# Reworking a nanobody against a RelE/ParE family toxin, edit by edit

The target is a type II toxin-antitoxin system toxin of the RelE/ParE family, from Duganella. Such proteins are the toxic half of bacterial toxin-antitoxin pairs.

Target sequence: MTLPITFDPAATADVVDAVHWYEGQRKGLGARFYAEMTRVVKLAAAHPLRYPLTQSDIRRISLHRFPYSIYFRVEPKRLVVLAVFHARRNPSRLTP

Starting nanobody sequence: EVQLVESGGGLVQAGGSLRLSCVASGITIRDNIMAWYRQPPGNERDWVATIFMDGTYYADSVKGRFTVSRDNAKNTLYLQMNSLEPEDTATYYCWDFENAIWGQGTLVTVSS

Modelled complex:
């Protein structure tokens, strides 16, 4: 089962910020970040219940080559990406 | 096999408008992170605007004057440029972050 993927507006902003930050560090690095982020989100969508809950109904999957985690919720008919945060960032936006 | 082809550039007077197009082939641009960059004469490429999903993002220098959009049915990215200034003179490129490719560019010259 592979769920359709939706990004919350705040999560789209997280992705754009990260991509531009990495591209500013080194030409091509933003593209590598995006490719890894996309691969990991698709993996979560293919196996949505495999990944651990962090709080309430929010699950987390981490990137391999970048110090970022993807926070998502599994809904009956879709996976919703809620945040894409640097590992050292406090995930306060996700706190109820 | 993946190509981005920009068009719509030209000579325009300050205060004028242009709409640039970037037609993609070999890929589908739907929901992909895509951007416009520009290279002024003798300078490096500068970021102009980015679109990801339904979100649009702009450099401070173009906010309120430029609008990025896409037409998924035509597999085409657009940049609407209004209130053009001589400082907007540059070759404009579209960029596909997923495939890490540039188009050939389209020249915009803004005269005073």
């Amino acid at each position: 089962m592979t769920l359709p993927i939706t990004f919350d507006p705040a999560a789209t902003a997280d992705v754009v910020d990260a991509v531009h930050w990495y591209e500013g560090q080194r030409k091509g690095l933003g593209a590598r970040f995006y490719a890894e982020m996309t691969r990991v989100v698709k993996l979560a969508a293919a196996h949505p219940l495999r990944y651990p809950l962090t709080q309430s109904d929010i699950r987390r999957i981490s990137l391999h080559r970048f110090p970022y985690s993807i926070y998502f919720r599994v809904e009956p008919k879709r996976l919703v990406v809620l945040a894409v945060f640097h590992a050292r960032r406090n995930p306060s936006r996700l706190t109820p | 096999e993946v190509q981005l082809v920009e068009s719509g550039g030209g000579l325009v007077q300050a205060g004028g408008s242009l709409r640039l197009s970037c037609v993609a082939s070999g890929i589908t641009i739907r929901d992909n992170i895509m951007a416009w960059y520009r290279q002024p004469p003798g300078n490096e490429r500068d970021w102009v605007a980015t679109i990801f999903m339904d979100g649009t993002y702009y450099a401070d220098s173009v906010k309120g004057r430029f609008t990025v959009s896409r037409d998924n049915a035509k597999n085409t990215l657009y940049l609407q440029m209004n209130s053009l200034e001589p400082e907007d003179t540059a070759t404009y490129y579209c960029w596909d972050f997923e495939n890490a490719i540039w188009g050939q560019g389209t020249l915009v010259t803004v005269s005073s």

Nothing here was measured in a laboratory: the structures are models, and each effect on binding was called from a structure prediction model's score for the interface. Residues are numbered sequentially along each chain, so nanobody positions may differ from the usual antibody schemes.

The modelled site is mostly helical. Target residues Thr12, Ala13, Val15, Val16 and Val19 offer a largely greasy surface, with His20 and Glu23 further along and Tyr34 on a neighbouring helix. Phe7, on a strand, sits at one edge.

In the starting nanobody, CDR2 covers much of this surface. Its Phe52 contacts Thr12, Val15, Val16 and Tyr34, while Met53 reaches Phe7 and Thr12. Ile33 in CDR1 meets Val16, Val19 and Tyr34, and CDR3 adds Phe97 against Val19 and Glu98 against Tyr34. Each variant below is compared with the parent, the best design up to that point.

## 1. p.Tyr57Ser

This CDR2 edit is predicted to diminish binding, so the starting design remained the parent. Tyr57 had hydrogen-bonded to target Thr12 and lain against Ala13 and Val16. Ser57 made only slight contact with Val16 and Asp17. The binder also shifted in the model, and contacts from Ile33, Thr50 and Phe52 were lost. Serine is probably too small to fill the space left by tyrosine.

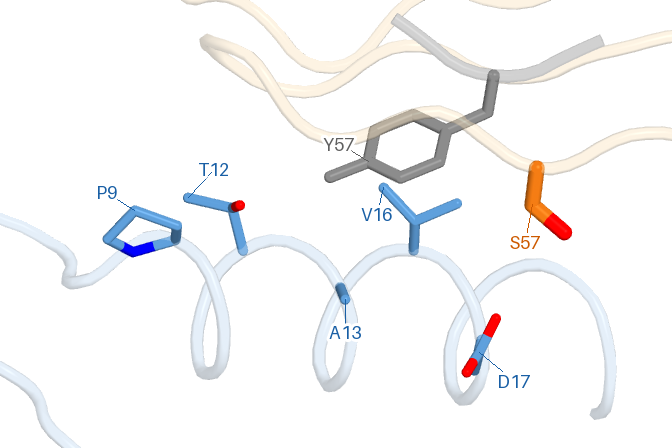
Close-up of p.Tyr57Ser near target residues Thr12, Ala13 and Val16, with the old side chain in gray, the new one in orange and the target's residues in blue. These views use one predicted model apiece and draw its polar contacts as dashes; only those that persist from model to model count as bonds in the text.

## 2. p.Met53Tyr

With tyrosine at CDR2 position 53, the variant is a better predicted binder, and it became the new parent. Met53 had touched target Phe7 and Thr12, and Tyr53 kept both neighbours. Elsewhere, the binder's Tyr57 gained a hydrogen bond to the backbone of Ala13. Tyrosine may simply offer a larger surface at this edge, but the contacts changed too little to settle the reason.

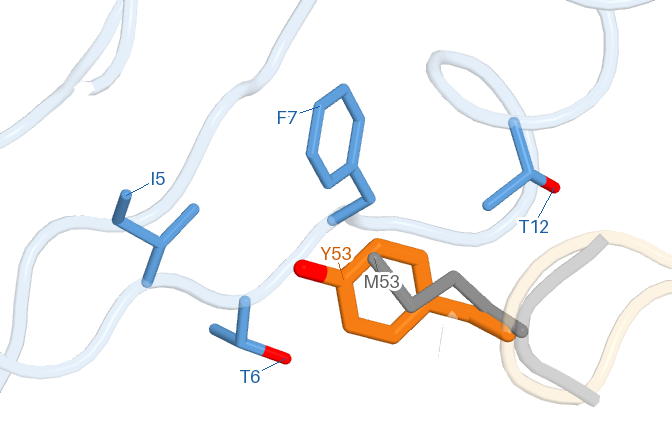
Close-up of p.Met53Tyr near target residues Phe7 and Thr12.

## 3. p.Asn32Thr + p.Tyr57Phe

Computed binding went up with this pair, one edit in CDR1 and one in CDR2, and both were carried into the next parent. Asn32 had made only light contact with target Tyr34, and Thr32 did the same. At position 57, phenylalanine gave up the hydrogen bonds to Thr12 and to the backbone of Ala13, yet still covered Thr12, Ala13 and Val16. The ring's greasy contact may matter more than its hydroxyl, though the pair doesn't show which edit brought the gain.

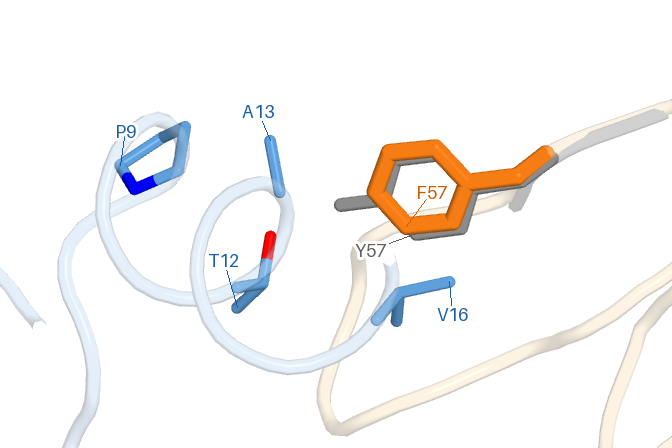
Close-up of p.Tyr57Phe near target residues Thr12, Ala13 and Val16.

## 4. p.Tyr53Leu + p.Asp54Gly

This CDR2 double edit scored below the parent, which was kept. Tyr53 had been resting on target Thr6 and Phe7, and Leu53 held on to Phe7 alone. Asp54 had no lasting contact with the target, and neither did Gly54. Phe97 in CDR3 picked up Glu23, without rescuing the score. The smaller leucine surface could account for some of the loss, but glycine may also have loosened the loop, and the two effects can't be separated.

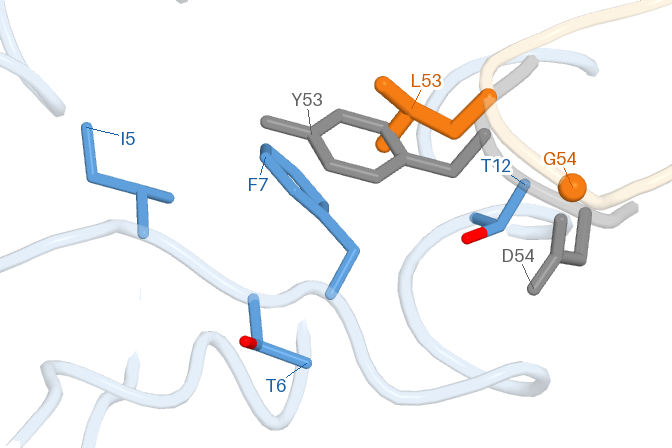
Close-up of p.Tyr53Leu + p.Asp54Gly near target residues Thr6, Phe7 and Thr12.

## 5. p.Ile33Met + p.Tyr53Leu + p.Phe97Val

By the score, this triple variant is superior to its parent, and all three edits were carried forward. The binder settled into a shifted position. Met33 touched target Val15 as well as the Val16, Val19 and Tyr34 that Ile33 had already met. Leu53 kept Phe7 but not Thr6. Val97 left Val19 and His20, where Phe97 had been, and moved to Tyr34.

The framework took part too: Tyr37 gained a hydrogen bond to His20 and contact with Glu23, while Arg45 came close to the like-charged Lys27. The new position may suit these side chains better as a set, but no single edit can claim the gain.

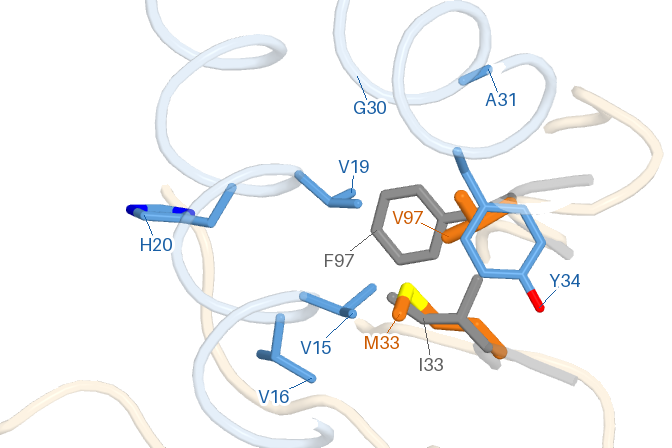
Close-up of p.Ile33Met and p.Phe97Val near target residues Val15, Val16, Val19, His20 and Tyr34.

## 6. p.Phe57Tyr

Restoring tyrosine at position 57 left the predicted binding essentially unchanged, and the parent stayed in place. Phe57 had covered target Thr12, Ala13 and Val16. Tyr57 covered the same three and added a hydrogen bond to Thr12. That bond brought no visible benefit, perhaps because the polar hydroxyl also has to give up water to make it.

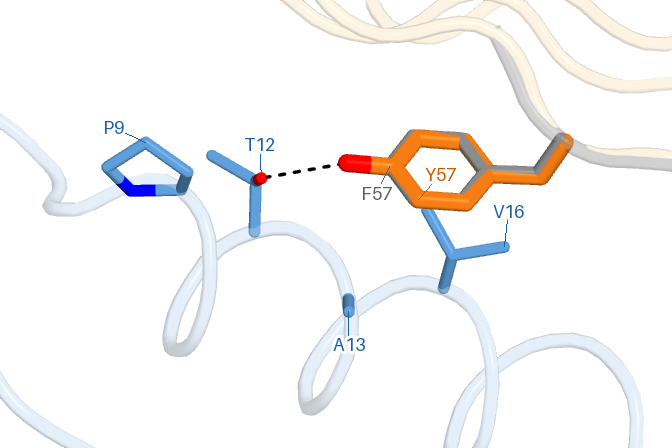
Close-up of p.Phe57Tyr near target residues Thr12, Ala13 and Val16.

## 7. p.Leu53Pro + p.Glu98Lys

Predicted binding fell sharply with this pair, and neither edit was kept. In CDR2, Leu53 had lain against target Phe7, while Pro53 had no lasting contact. In CDR3, Glu98 had rested on Tyr34, and Lys98 made only light contact there. New contacts from Met33 to His20 and from Trp47 to Val16 did not make up the difference. Proline's rigid ring may have disturbed the loop, but the lysine could share the blame.

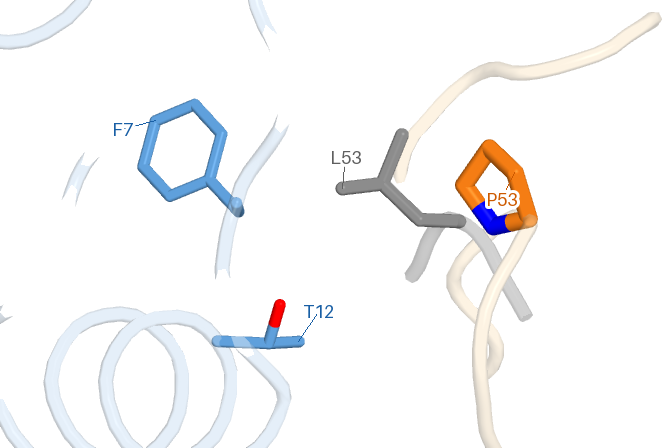
Close-up of p.Leu53Pro near target residues Phe7 and Thr12.

## 8. p.Phe52Leu + p.Phe57Tyr + p.Trp95Tyr

This variant is a far poorer predicted binder than the parent, which was retained. Phe52 had touched target Thr12, Val15, Val16 and Tyr34, and Leu52 kept only Thr12. Trp95, in CDR3, had spanned Val19, Glu23, Gly30 and Ala31, and Tyr95 kept only Glu23. Position 57 held all its neighbours, and the same edit had been neutral by itself. The loss therefore more likely comes from the smaller side chains at 52 and 95, in unknown shares.

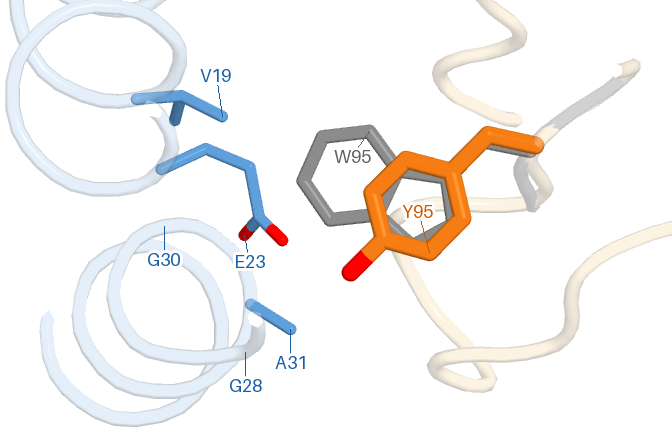
Close-up of p.Trp95Tyr near target residues Val19, Glu23, Gly30 and Ala31.

## 9. p.Glu98Phe

Phenylalanine at CDR3 position 98 is predicted to diminish binding, and the parent stood. Glu98 had lain against target Tyr34. Phe98 did too, and reached Ala35 as well, but Tyr37 in the framework lost its contact with Glu23. The bulky ring may have cost more in fit elsewhere than it earned locally.

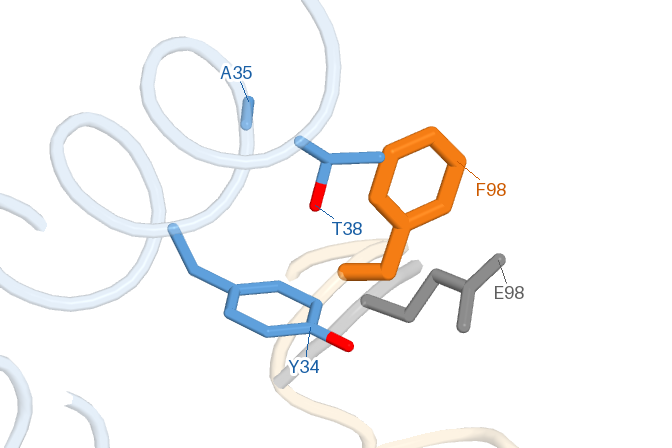
Close-up of p.Glu98Phe near target residues Tyr34 and Ala35.

## 10. p.Phe57Ala

Trimming position 57 to alanine gave a variant that is inferior by the score, so phenylalanine stayed. Phe57 had covered target Thr12, Ala13 and Val16, whereas Ala57 only grazed Val16. The framework's Trp102 also lost Lys27. As with serine earlier, the likely problem is size: alanine is greasy, but too short to replace the ring.

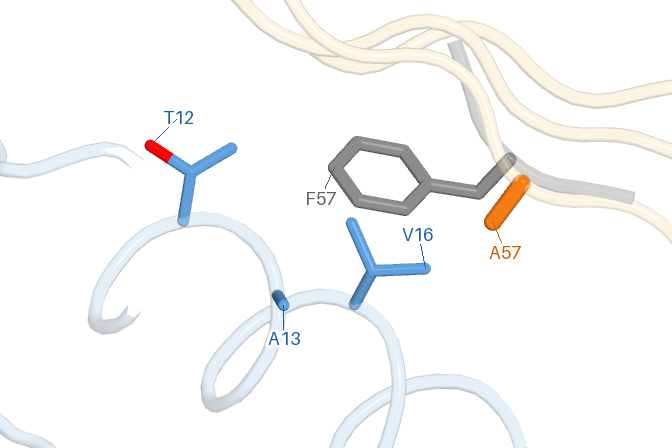
Close-up of p.Phe57Ala near target residues Thr12, Ala13 and Val16.

## 11. p.Thr50Val + p.Trp95Lys

Computed binding dropped steeply for this pair, and the parent was unchanged. Thr50 in CDR2 had touched target Val16, and Trp95 in CDR3 had covered Val19, Glu23, Gly30 and Ala31. The model could not place the variant on the target with any confidence, so its new contacts can't be read. Lysine lacks tryptophan's broad aromatic surface, which may explain much of the fall, though the valine was not tested separately.

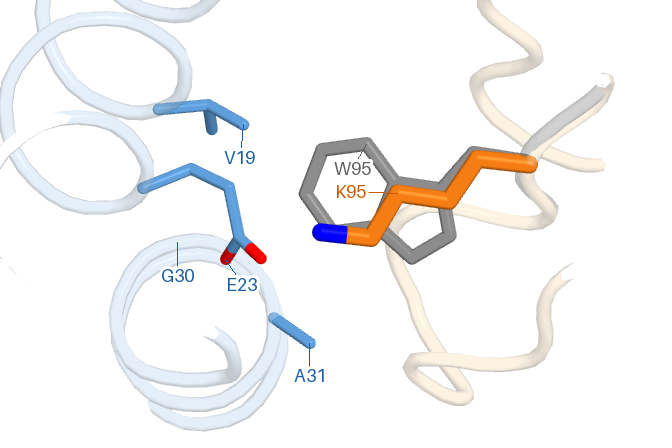
Close-up of p.Trp95Lys near target residues Val19, Glu23, Gly30 and Ala31, with the variant laid onto the earlier design's pose.

## 12. p.Phe52Tyr + p.Phe57Thr + p.Val97Phe

This triple variant scored far below the parent, and none of its edits was adopted. The binder moved in the model. Phe52 had met target Thr12, Val15, Val16 and Tyr34, but Tyr52 met only Phe7. Thr57 kept Thr12 and lost Ala13 and Val16. Phe97 held Tyr34 and added Val19.

Met33 gained a hydrogen bond from its backbone to Tyr34, but its contacts with Val16 and Val19 disappeared, as did Tyr37's with Glu23. The added hydroxyl at 52 may sit poorly in a greasy setting, but three edits and a shift leave the cause open.

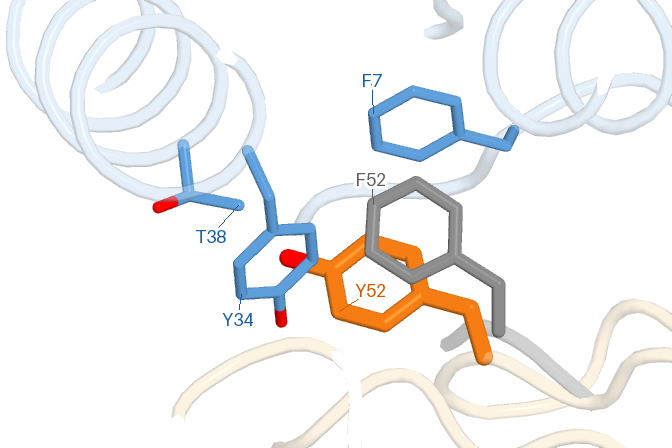
Close-up of p.Phe52Tyr near target residues Phe7 and Tyr34, with the old binder laid onto the new pose.

## 13. p.Phe52Gly

This single CDR2 edit is predicted to diminish binding greatly, and Phe52 was kept. In the parent, that ring lay against target Thr12, Val15, Val16 and Tyr34. With glycine, the model no longer gave a trustworthy placement. Glycine has no side chain to cover these residues, and this time no other edit clouds the result.

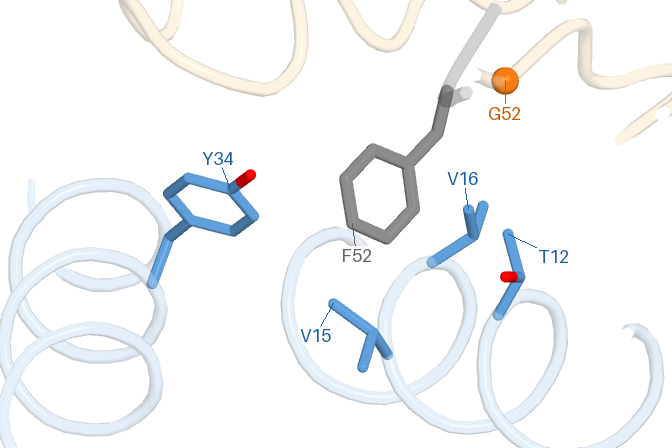
Close-up of p.Phe52Gly near target residues Thr12, Val15, Val16 and Tyr34.

## 14. p.Glu98Asn

Asparagine at position 98 was level with the parent by the score, and the parent was retained. Glu98 had rested on target Tyr34. Asn98 did the same and added a hydrogen bond to it. Removing the negative charge seems to cost little here, and the extra bond seems to earn little.

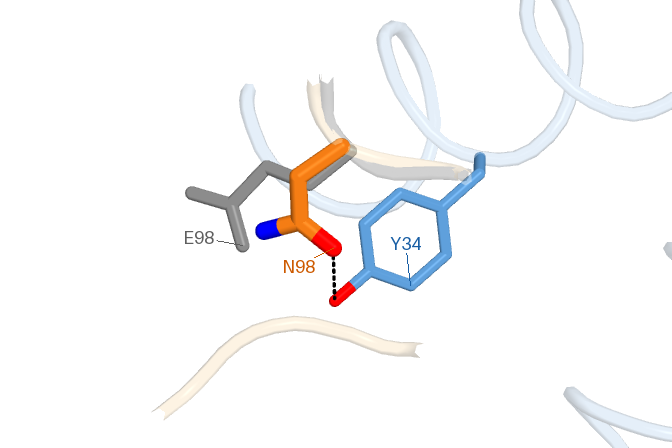
Close-up of p.Glu98Asn near target residue Tyr34.

## 15. p.Thr50Val + p.Phe52His + p.Phe57Leu

All three edits fall in CDR2, and together they make a much poorer predicted binder; the parent was not replaced. Val50 still touched target Val16, as Thr50 had. His52 kept Tyr34, now with a hydrogen bond, and met Phe7, but lost Thr12, Val15 and Val16. Leu57 kept Ala13 and Val16 without Thr12.

Asp46 gained a hydrogen bond to His20, and Trp47 a contact with Val16. Against that, Tyr37 lost Glu23, Trp95 lost Gly30, and Arg45 moved away from Lys27. Histidine is more polar than phenylalanine and may suit the valines less, although the other edits may contribute.

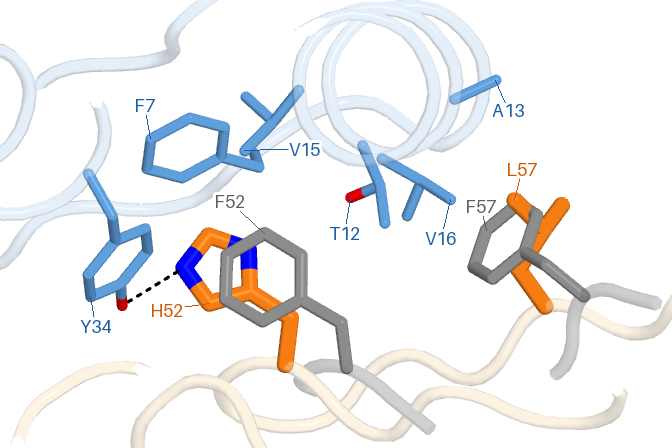
Close-up of p.Phe52His + p.Phe57Leu near target residues Phe7, Thr12, Val15, Val16 and Tyr34.

## 16. p.Glu98Ser

Shortening position 98 to serine made no real difference to computed binding, and glutamate stayed in the parent. Glu98 had lain against target Tyr34, while Ser98 made only faint contact. The glutamate's contact with Tyr34 therefore appears to contribute little.

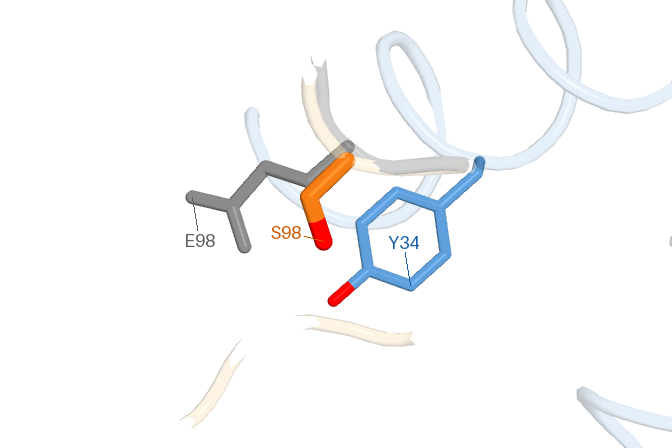
Close-up of p.Glu98Ser near target residue Tyr34.

## 17. p.Met33Tyr

Tyrosine at CDR1 position 33 is a poorer predicted choice than methionine, which was kept. Met33 had touched target Val15, Val16, Val19 and Tyr34, and Tyr33 lost Val15 from that set. Trp47 gained Val16, and Glu98 gained a hydrogen bond to Tyr34, yet the score still fell. Slim, flexible methionine may fit among the valines more easily than a bulkier ring with a polar end.

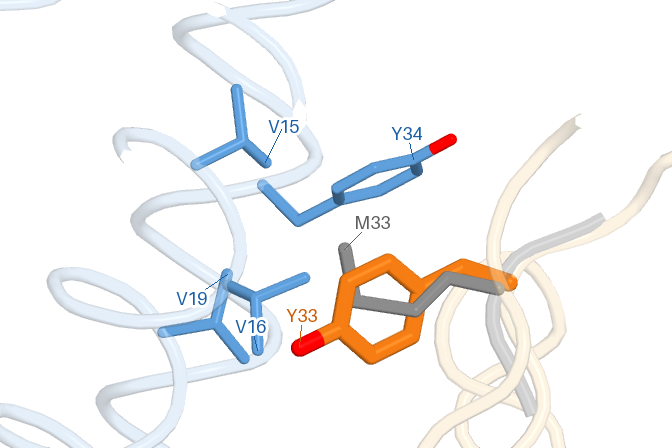
Close-up of p.Met33Tyr near target residues Val15, Val16, Val19 and Tyr34.

## 18. p.Phe57Tyr + p.Val97Leu + p.Glu98Trp

Computed binding went down by a wide margin, and the parent carried on without these edits. Tyr57 kept target Ala13 and Val16 but not Thr12. Leu97 kept Tyr34 and added Ala31, while Trp98 made only light contact with Tyr34, which Glu98 had lain against. Trp95 gained a hydrogen bond to Glu23.

Further off, Met33 lost Tyr34, Phe52 lost Val15 and Leu53 lost Phe7. Since p.Phe57Tyr had been neutral alone, suspicion falls on the two CDR3 edits, perhaps through tryptophan's bulk, but neither was tested singly.

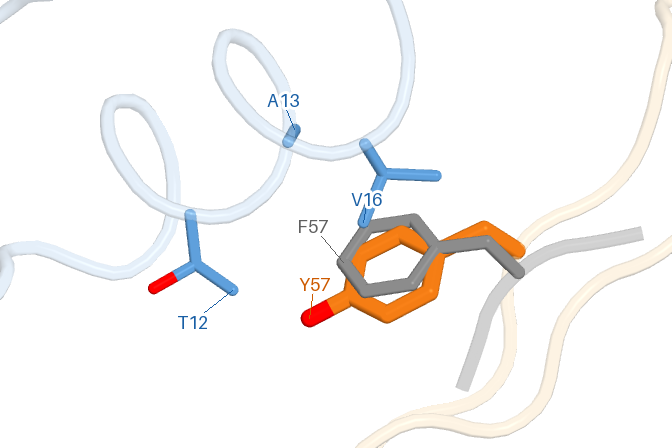
Close-up of p.Phe57Tyr near target residues Thr12, Ala13 and Val16.

## 19. p.Trp95Arg

Replacing Trp95 with arginine is predicted to weaken binding severely, and the tryptophan was retained. Trp95 had covered target Val19, Glu23, Gly30 and Ala31. Arg95 formed a salt bridge with Glu23 but lost the other three. Contacts from Tyr37 to Glu23 and from Trp102 to Lys27 went as well, and Arg45 no longer sat near Lys27. One well-matched charge apparently can't stand in for the broad aromatic surface.

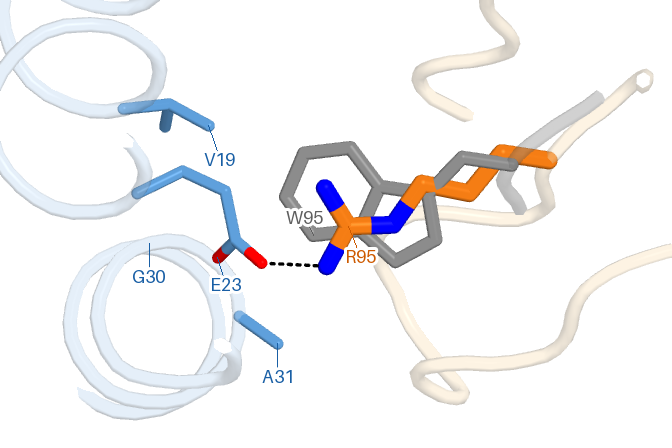
Close-up of p.Trp95Arg near target residues Val19, Glu23, Gly30 and Ala31.

## The final design

The best design overall is the parent that emerged from the fifth variant. Relative to the start it carries p.Asn32Thr + p.Ile33Met + p.Met53Leu + p.Tyr57Phe + p.Phe97Val. It is a far better predicted binder than the starting nanobody, and the model is confident of its interface.

Final nanobody sequence: EVQLVESGGGLVQAGGSLRLSCVASGITIRDTMMAWYRQPPGNERDWVATIFLDGTFYADSVKGRFTVSRDNAKNTLYLQMNSLEPEDTATYYCWDVENAIWGQGTLVTVSS

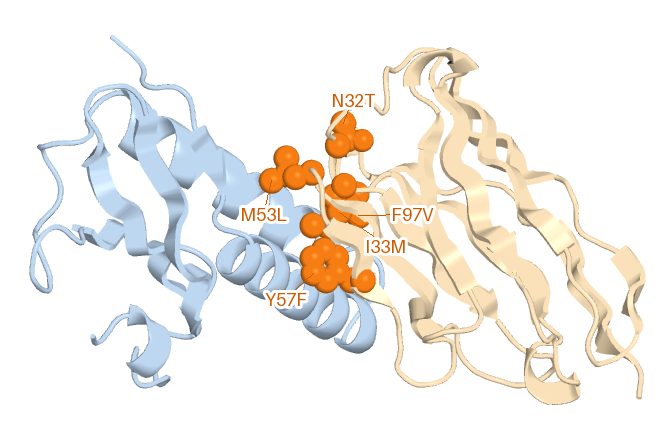
The whole final complex, with the target in pale blue, the binder in pale orange and the side chains that differ from the start as orange spheres.

## What this target wants from a binder

The predictions favor a greasy, well-filled centre. Phe52 is the clearest anchor, set against target Thr12, Val15, Val16 and Tyr34. Glycine there was very costly by itself, and the variants carrying leucine, tyrosine or histidine also fell far, though always alongside other edits.

Trp95 appears just as important, covering Val19, Glu23, Gly30 and Ala31. Arginine alone was very costly despite its salt bridge, and tyrosine and lysine appeared only in combinations that did badly. A large aromatic looks like the safest choice.

Position 57 favors an aromatic ring over Thr12, Ala13 and Val16. Phenylalanine and tyrosine scored alike in the final background, while serine and alanine were too small. At position 33, methionine did better than tyrosine against the valines. Its advantage over the original isoleucine was never isolated.

Position 53, beside Phe7, is less settled. Tyrosine improved on methionine, and leucine belongs to the best design but also to a variant that lost. Proline came with a heavy loss, shared with another edit. Valine at 97 is likewise supported only as part of a set.

Position 98, by Tyr34, tolerates glutamate, asparagine or serine, so it has room for changes made for other reasons. Phenylalanine was worse there, and lysine and tryptophan appeared only in variants that fell far. In the framework, Tyr37, Arg45 and Trp102 gather around Glu23 and Lys27, but none was edited, so their value remains an inference.

Overall, the predictions advise against shrinking the central aromatics or trading them for charge, and against counting on a new hydrogen bond to repay lost greasy contact.